Interviewer: The surface this nanobody covers is a patch of helices, loops and a short strand on a family 4 glycosyltransferase from Neisseria.

The target sequence is: MELKIDIATNNFKHGGGTESYTLDLVKGLNRQNITPTVYATKFDHGIPEYAMIEPRLIDQRRTPKKLRSFLFSSRLAQTRKNSAAKLVACHHADYADLLICGGTHLGYLHHMAQKPNLLDRLAIRRNRSNYATAKSIMAHSHMMQHELVGLYGVPPERIQVAPPPAPVRTLRSTPTRTTRRWSQ

The starting nanobody is: EVQLLESGGGEVQPGGSLRLSCAASGFTISSNAMSWYRQAPGKQREWVSTIMRLGTIEYAESVKGRFTISRDNAKNTLYLQMSSLRAEDTAVYYCATVLRSPDPGGRDVPRLYWGQGTLVTVKP

The two are predicted to dock like this:
Amino acid sequence: MELKIDIATNNFKHGGGTESYTLDLVKGLNRQNITPTVYATKFDHGIPEYAMIEPRLIDQRRTPKKLRSFLFSSRLAQTRKNSAAKLVACHHADYADLLICGGTHLGYLHHMAQKPNLLDRLAIRRNRSNYATAKSIMAHSHMMQHELVGLYGVPPERIQVAPPPAPVRTLRSTPTRTTRRWSQ
Amino acid sequence: EVQLLESGGGEVQPGGSLRLSCAASGFTISSNAMSWYRQAPGKQREWVSTIMRLGTIEYAESVKGRFTISRDNAKNTLYLQMSSLRAEDTAVYYCATVLRSPDPGGRDVPRLYWGQGTLVTVKP
Repeated sequence: MELKIDIATNNFKHGGGTESYTLDLVKGLNRQNITPTVYATKFDHGIPEYAMIEPRLIDQRRTPKKLRSFLFSSRLAQTRKNSAAKLVACHHADYADLLICGGTHLGYLHHMAQKPNLLDRLAIRRNRSNYATAKSIMAHSHMMQHELVGLYGVPPERIQVAPPPAPVRTLRSTPTRTTRRWSQ
Repeated sequence: EVQLLESGGGEVQPGGSLRLSCAASGFTISSNAMSWYRQAPGKQREWVSTIMRLGTIEYAESVKGRFTISRDNAKNTLYLQMSSLRAEDTAVYYCATVLRSPDPGGRDVPRLYWGQGTLVTVKP
């Protein structure tokens, strides 16, 4: 049986938590001889993980920046309409087979003691839809699990708690030069 | 041992053509994504093109329509056909791949491999 996996992320690059998780997931799949299709709004072609995927661009250049996160799920669905692969979402998407959660917008507002503005209310509604339609959710901590259950009403049986993989610097390949270093 | 040996560079007039070759040994190019990069003097390395393991091809916008990446699996060789060359294409061109290899910690990790490069000079 051939396992086909689609991964959705915003930027496919070295970066913070979401970006690093996506790259670790791609490297893990590569070790299993699985080449995922990665849907992203931007790709860094200079990182080795780019060689491990089938890239699919979600073009949002014609979308105002404030609206991009709200339209990502629908554009992902349009781009994926002929895909039967399992969806791992590392960014805002409905109907993921596995949704990766590193924090919630409502949890952020509670910690900062802030009232939601209009865009915050839209983001909470988007996230509620993402959580409600996901088959399974991976929370990176028990605090994230508590936010999903307590703030969004997600059934606990749909949540798995797993910390992110160990920092990649101890596991990363370093680009290997077979000869001399570049001139400056 | 893994080796990537670029060749086919040289001097060319504007509008001319060159074909670069990258002979690979120690691994099979048909099972791996293969890339071309270039670096002009004093500039950062720039991605040119990649042919993915499953055959999808991507190009940098600056070369799309002028360059064609291809591979010959029987010869284990990657090619870059360059046409309509311009002065800004002057650079050392490198082929590259990512392969899994043992890390000192005993883990199988991906590593990026590069060749020595071949110089392409487009005369002003």

What holds them together?

Designer: All the structures and binding outcomes here are computational estimates, and none has been measured. Numbering runs sequentially along each chain, with no antibody scheme.

The binder's Ala33, Trp47, Thr50, Met52 and Val98 together cover target His45, Pro48, Tyr50, Ala51 and Pro55. Binder Tyr37, Arg53 and Thr56 hydrogen-bond to the target's His45 backbone, Thr35 and Glu54, respectively. In CDR3, Arg100 bonds to target Asn30 and Asn33, while Pro110 rests on the target's own Met52.

Interviewer: If R107K and D108N were the only differences from the start, would binding remain the same?

Designer: No, it is predicted to decrease sharply. Binder Arg107 has no stable partner and Asp108 only grazes target Arg31, yet the mutant cannot be placed reliably. It loses a negative charge in CDR3, but these sparse contacts don't explain the drop. The start remains our reference, the best design so far.

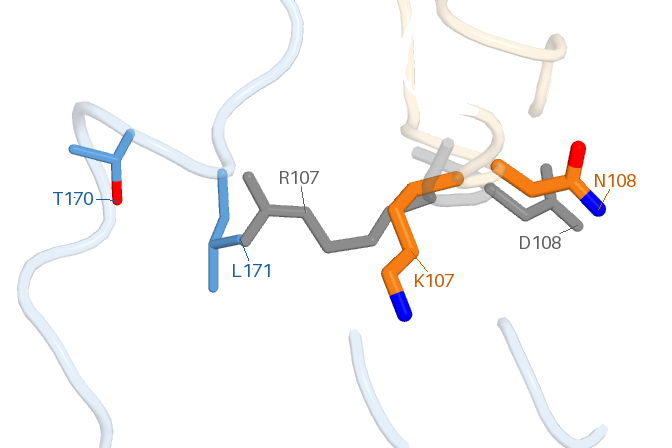
R107K and D108N are overlaid on the earlier pose near target Thr170 and Leu171, with old side chains gray, new ones orange and target residues blue. The close-ups each come from a single predicted structure, whose polar contacts are dashed; the text goes by what most predictions agree on, which may be fewer bonds.

Interviewer: Explain what S101G and D108E do to binding.

Designer: They enhance predicted binding, and this mutant becomes the reference. Neither new CDR3 residue holds a contact. The pose shifts, and binder Arg100 loses its bonds to target Asn33 and the Asn30 backbone while approaching the like-charged Arg31. None of that explains a gain, though glycine may let the loop settle differently.

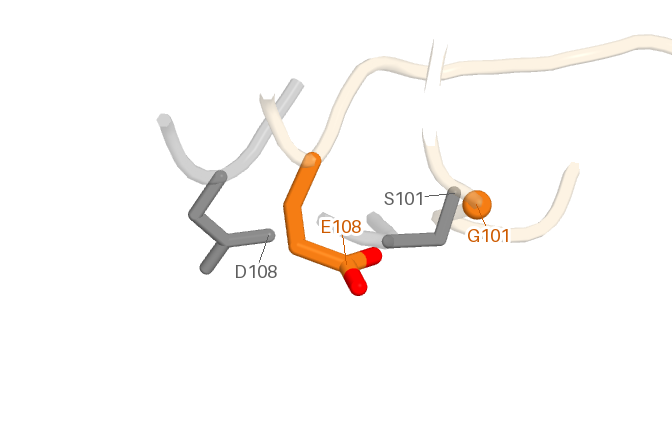
S101G and D108E are shown with no target residue near enough to draw.

Interviewer: Is binding diminished in the mutant with V98F and R111Y?

Designer: Yes, greatly diminished in the prediction. Binder Val98 fits against target Pro48 and Ala51, while Arg111 has no regular partner. No dependable pose emerges afterward. Phenylalanine may be too bulky against that helix, but its effect cannot be separated from the tyrosine's.

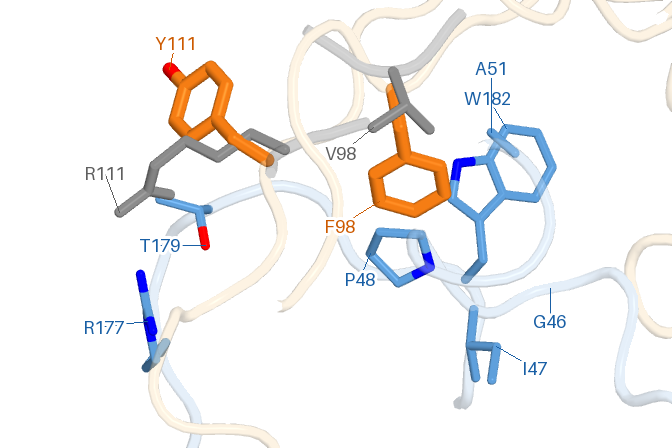
V98F and R111Y are overlaid on the earlier pose with target Pro48, Ala51, Arg177 and Trp182.

Interviewer: Evaluate T56K with D103E against the reference.

Designer: That mutant is expected to underperform it by a wide margin. Thr56 in CDR2 hydrogen-bonds to target Glu54, while binder Asp103 has no lasting contact. Lysine looks complementary to glutamate, but may be too long to replace a short hydroxyl contact. With paired substitutions and no trustworthy pose, that remains a guess.

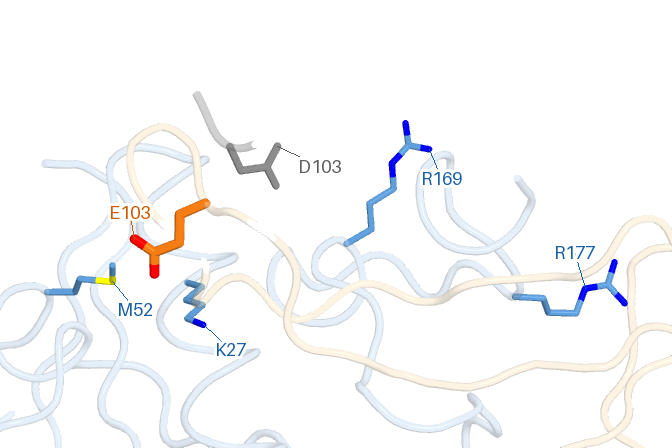
D103E is shown with target Lys27, Met52, Arg169 and Arg177.

Interviewer: Can I order L54V with V98I without worrying about losing binding?

Designer: No, predicted binding drops steeply. Leu54 in CDR2 lies against target Thr35 and Glu54, and binder Val98 against target Pro48 and Ala51. The mutant has no convincing placement. Both positions stay hydrophobic, which suggests that reach or shape matters at one or both.

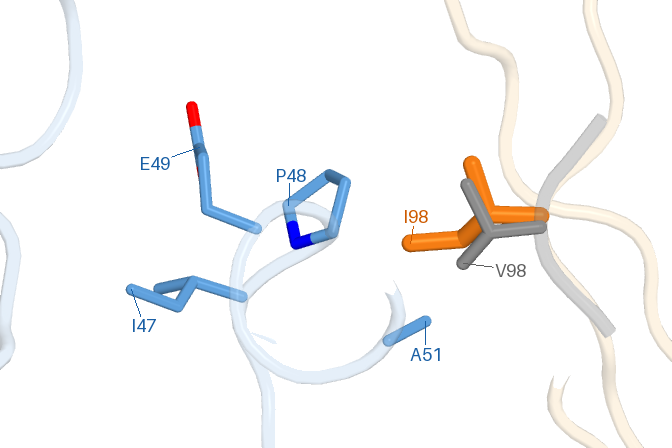
V98I is overlaid on the earlier pose beside target Ile47, Pro48, Glu49 and Ala51.

Interviewer: With only V98L and R111N changed, would binding stay the same?

Designer: No, it is computed to decrease. The nanobody adopts a different pose, with Leu98 on target Gly103, away from Pro48 and Ala51. Binder position 111, previously free, now bonds to target Thr18 and Glu19. Each larger residue at binder position 98 accompanies a loss, so valine may suit the available space, although none is tested alone.

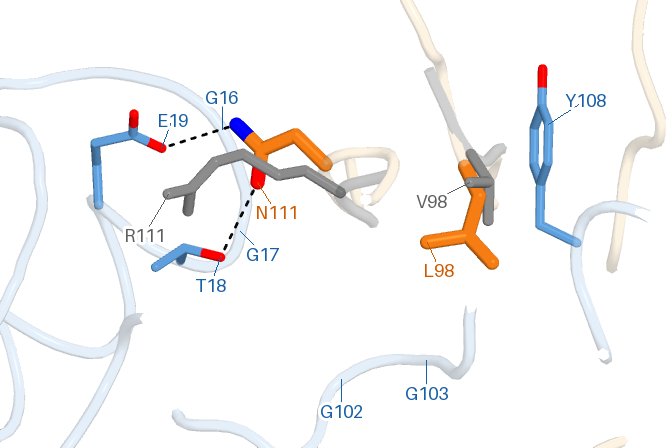
V98L and R111N appear near target Thr18, Glu19 and Gly103, with the old binder overlaid on the new pose.

Interviewer: What does P104D do to binding?

Designer: It severely impairs modelled binding. Binder Pro104 makes no persistent contact, yet the mutant lacks a reliable pose. Proline restricts the backbone and may hold CDR3 in a useful shape. Alternatively, the added charge may be unwelcome.

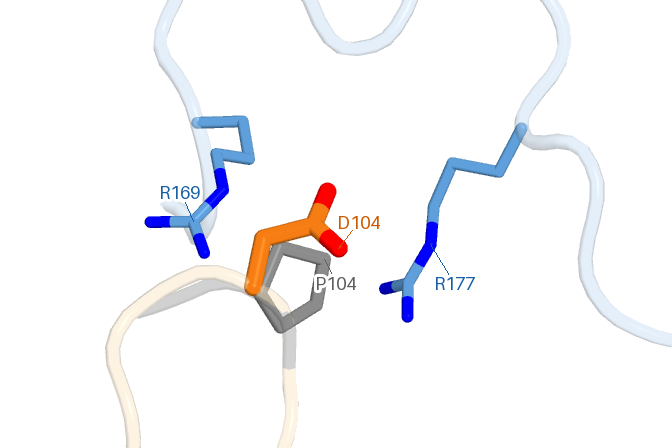
P104D is overlaid on the earlier pose near target Arg169 and Arg177.

Interviewer: Is binding diminished with R111A and L112G?

Designer: Yes, predicted binding is much diminished. Binder Arg111 has no fixed partner, but Leu112 leans on target Trp182. Glycine removes that side chain and loosens the backbone, which could explain why no clear pose remains. Losing the arginine may also contribute.

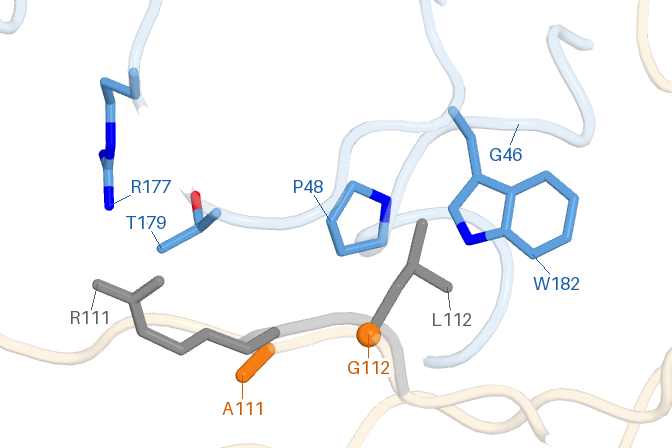
R111A and L112G are overlaid on the earlier pose with target Gly46, Pro48, Arg177 and Trp182.

Interviewer: How do A33I and L54N compare with the reference?

Designer: They are expected to fall far below it. Ala33 in CDR1 meets target Ala51, and binder Leu54 covers target Thr35 and Glu54. Isoleucine may crowd the first contact, and polar asparagine may weaken the second. The mutant's placement is too uncertain to tell.

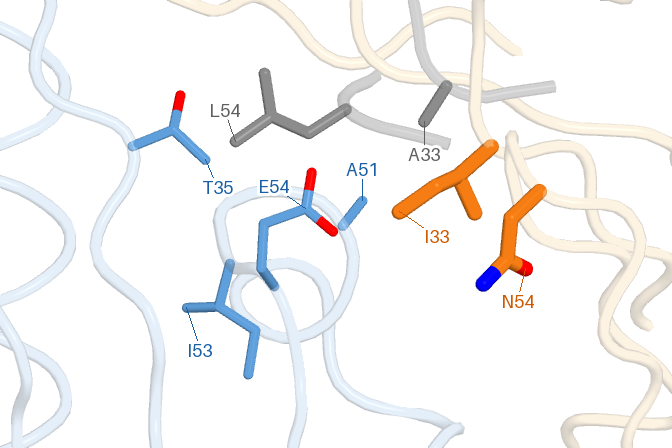
A33I and L54N are shown with target Thr35, Ala51, Ile53 and Glu54.

Interviewer: Could I order D103S and expect to keep binding?

Designer: No, binding likely drops, according to the prediction. The pose shifts, but neither aspartate nor serine at this CDR3 position keeps hold of the target, so the contacts leave the loss unexplained.

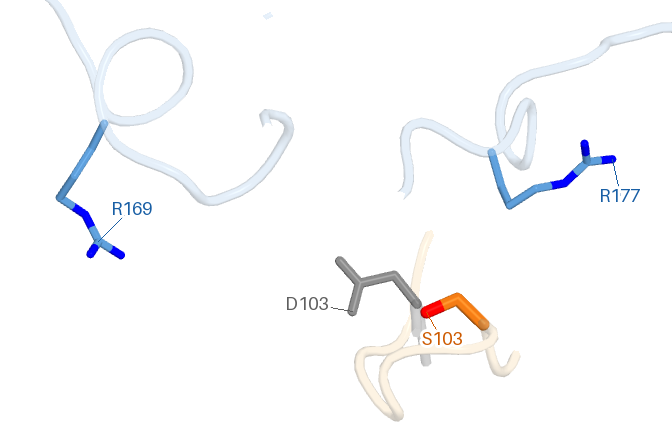
D103S is shown with target Arg169 and Arg177.

Interviewer: If R111P were the only difference, would binding remain the same?

Designer: No, a large decrease is predicted. Binder Arg111 has no consistent contact to lose, yet the mutant finds no credible pose. Proline removes a backbone hydrogen-bond donor and may distort the base of CDR3. Every mutant replacing this arginine fares worse, so the side chain might also support the loop.

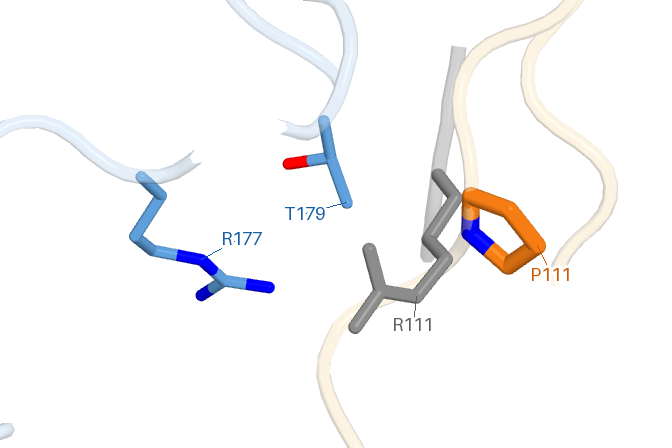
R111P is overlaid on the earlier pose near target Arg177 and Thr179.

Interviewer: Explain the effect of R107Y with P110I.

Designer: The pair enhances computed binding and gives us a new reference. Binder Tyr107 lies against target Thr170, where arginine had no stable contact. Binder Ile110 keeps proline's contact with target Met52 and adds Lys27. As the pose shifts, binder Glu108 forms a salt bridge with target Arg31, and binder Arg100 regains its bond to the target's Asn30 backbone. Any of these could contribute.

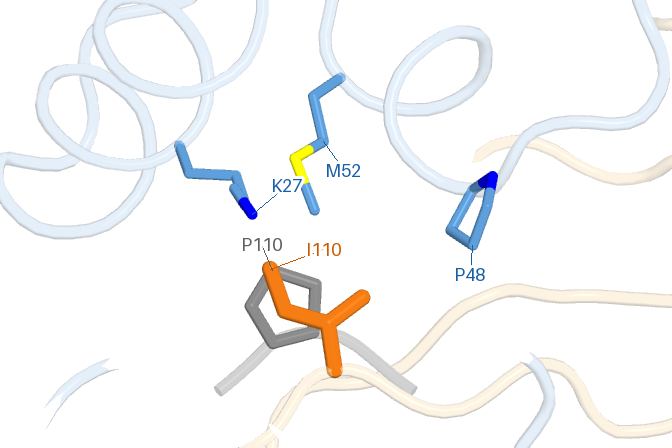
P110I is shown with target Lys27, Pro48 and Met52.

Interviewer: Is binding diminished by R100W with I110P?

Designer: No, it is predicted to be enhanced, and both substitutions carry forward. Binder Arg100 bonds to target Asn30 but lies against the positive Arg31. In the shifted pose, tryptophan still bonds to Asn30 and spreads over target Lys27, Arg31 and Met52. A broad, neutral ring plausibly suits their hydrocarbon portions without charge repulsion. The binder's restored Pro110 touches the same residues as isoleucine, so tryptophan is the likelier contributor, though it isn't isolated.

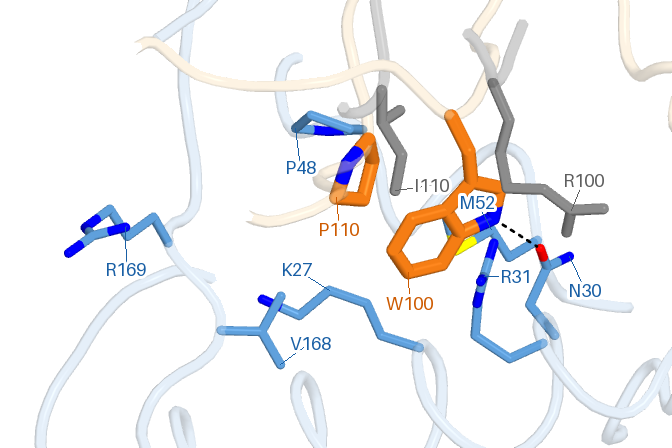
R100W and I110P are shown with target Lys27, Asn30, Arg31 and Met52.

Interviewer: Evaluate D103Y against that reference.

Designer: It probably matches it in predicted binding, so the reference stays. By now binder Asp103 forms a salt bridge with target Arg169. With tyrosine, the pose shifts and that position has no regular partner. The bridge appears dispensable here, perhaps because water competes for the charges.

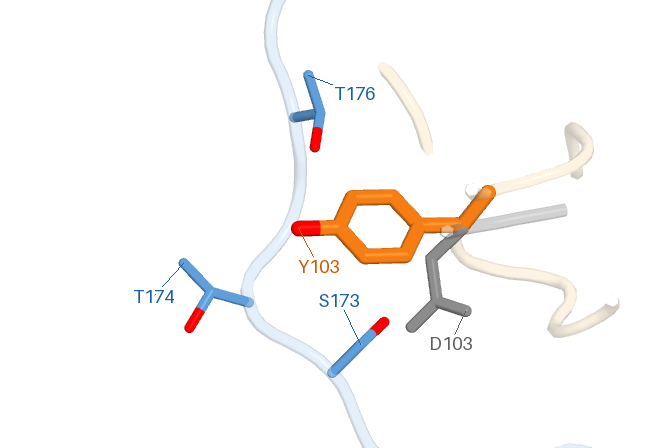
D103Y appears near target Ser173, Thr174 and Thr176, with the old binder overlaid on the new pose.

Interviewer: Can I order L112F without worrying about losing binding?

Designer: Yes, binding is expected to improve, and this becomes the reference. At this stage binder Leu112 only brushes target Ser173. With a shift in pose, phenylalanine settles on target Gly46, Ile47 and Pro48. Its flat ring probably suits the accessible glycine backbone and the nearby proline ring.

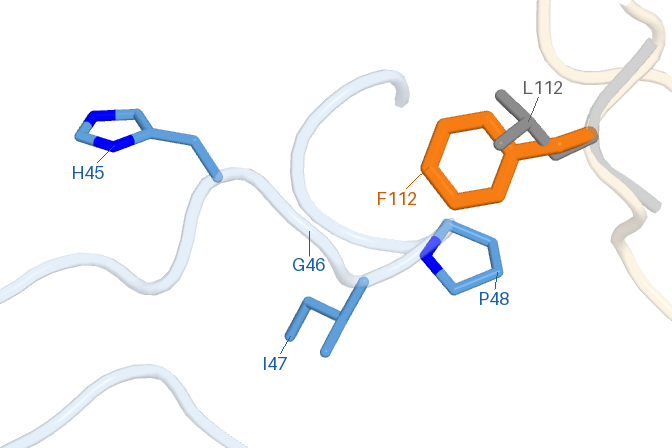
L112F appears beside target His45, Gly46, Ile47 and Pro48, with the old binder overlaid on the new pose.

Interviewer: Would binding stay the same with just P110I and F112S?

Designer: No, the prediction is a decrease. The pose shifts, binder Ile110 adds target Pro48 to Lys27 and Met52, and binder Glu108 gains a salt bridge with target Arg31. But binder Ser112 only skims Pro48, where phenylalanine covers the adjoining loop too. Losing that ring probably outweighs the gains.

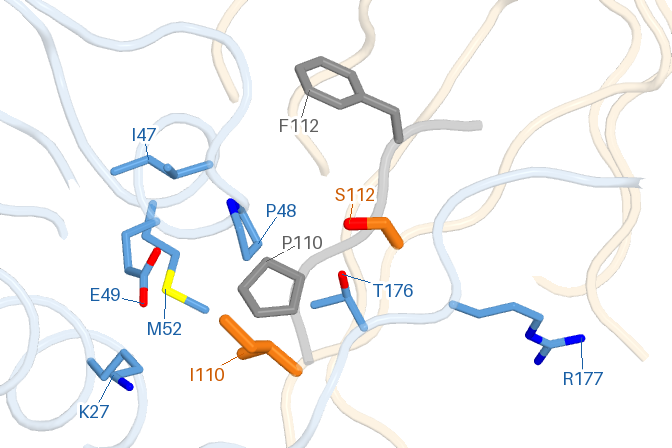
P110I and F112S are shown with target Lys27, Ile47, Pro48 and Met52.

Interviewer: Which design comes out best overall?

Designer: The one carrying R100W, S101G, R107Y, D108E and L112F. Its predicted binding is far better than the start's, and its interface is modelled with confidence.

Its sequence is: EVQLLESGGGEVQPGGSLRLSCAASGFTISSNAMSWYRQAPGKQREWVSTIMRLGTIEYAESVKGRFTISRDNAKNTLYLQMSSLRAEDTAVYYCATVLWGPDPGGYEVPRFYWGQGTLVTVKP

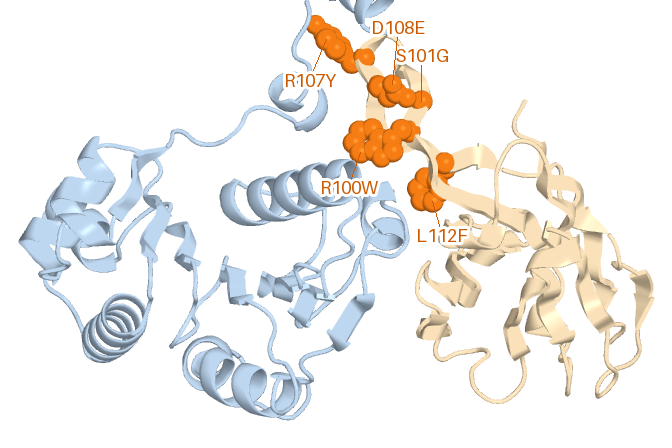
The whole final complex shows the target in pale blue and the binder in pale orange, with side chains that differ from the start as orange spheres.

Interviewer: What does this target want from a binder?

Designer: The predictions favor compact residues at binder positions 33 and 98 against the target's Pro48 and Ala51 helix. Around them, binder Trp47, Thr50, Met52 and Glu58 cover target His45, Tyr50 and Pro55, and binder Leu54 reaches target Thr35 and Glu54. The binder's Tyr37, Arg53 and Thr56 supply hydrogen bonds.

In CDR3, they favor aromatic packing: Trp100 across target Lys27, Arg31 and Met52, and Phe112 on target Gly46 through Pro48. Binder Pro110 shares the tryptophan's patch, while Tyr107 and Val109 lie against target Arg169. Of these gains, only Phe112's is isolated.

They disfavor the mutants that enlarge binder Ala33 or Val98, shorten Leu54, put lysine at 56 or shrink residue 112, though that evidence comes from pairs. They also favor keeping binder Pro104 and Arg111, where a substitution can be costly even with no steady contact at stake.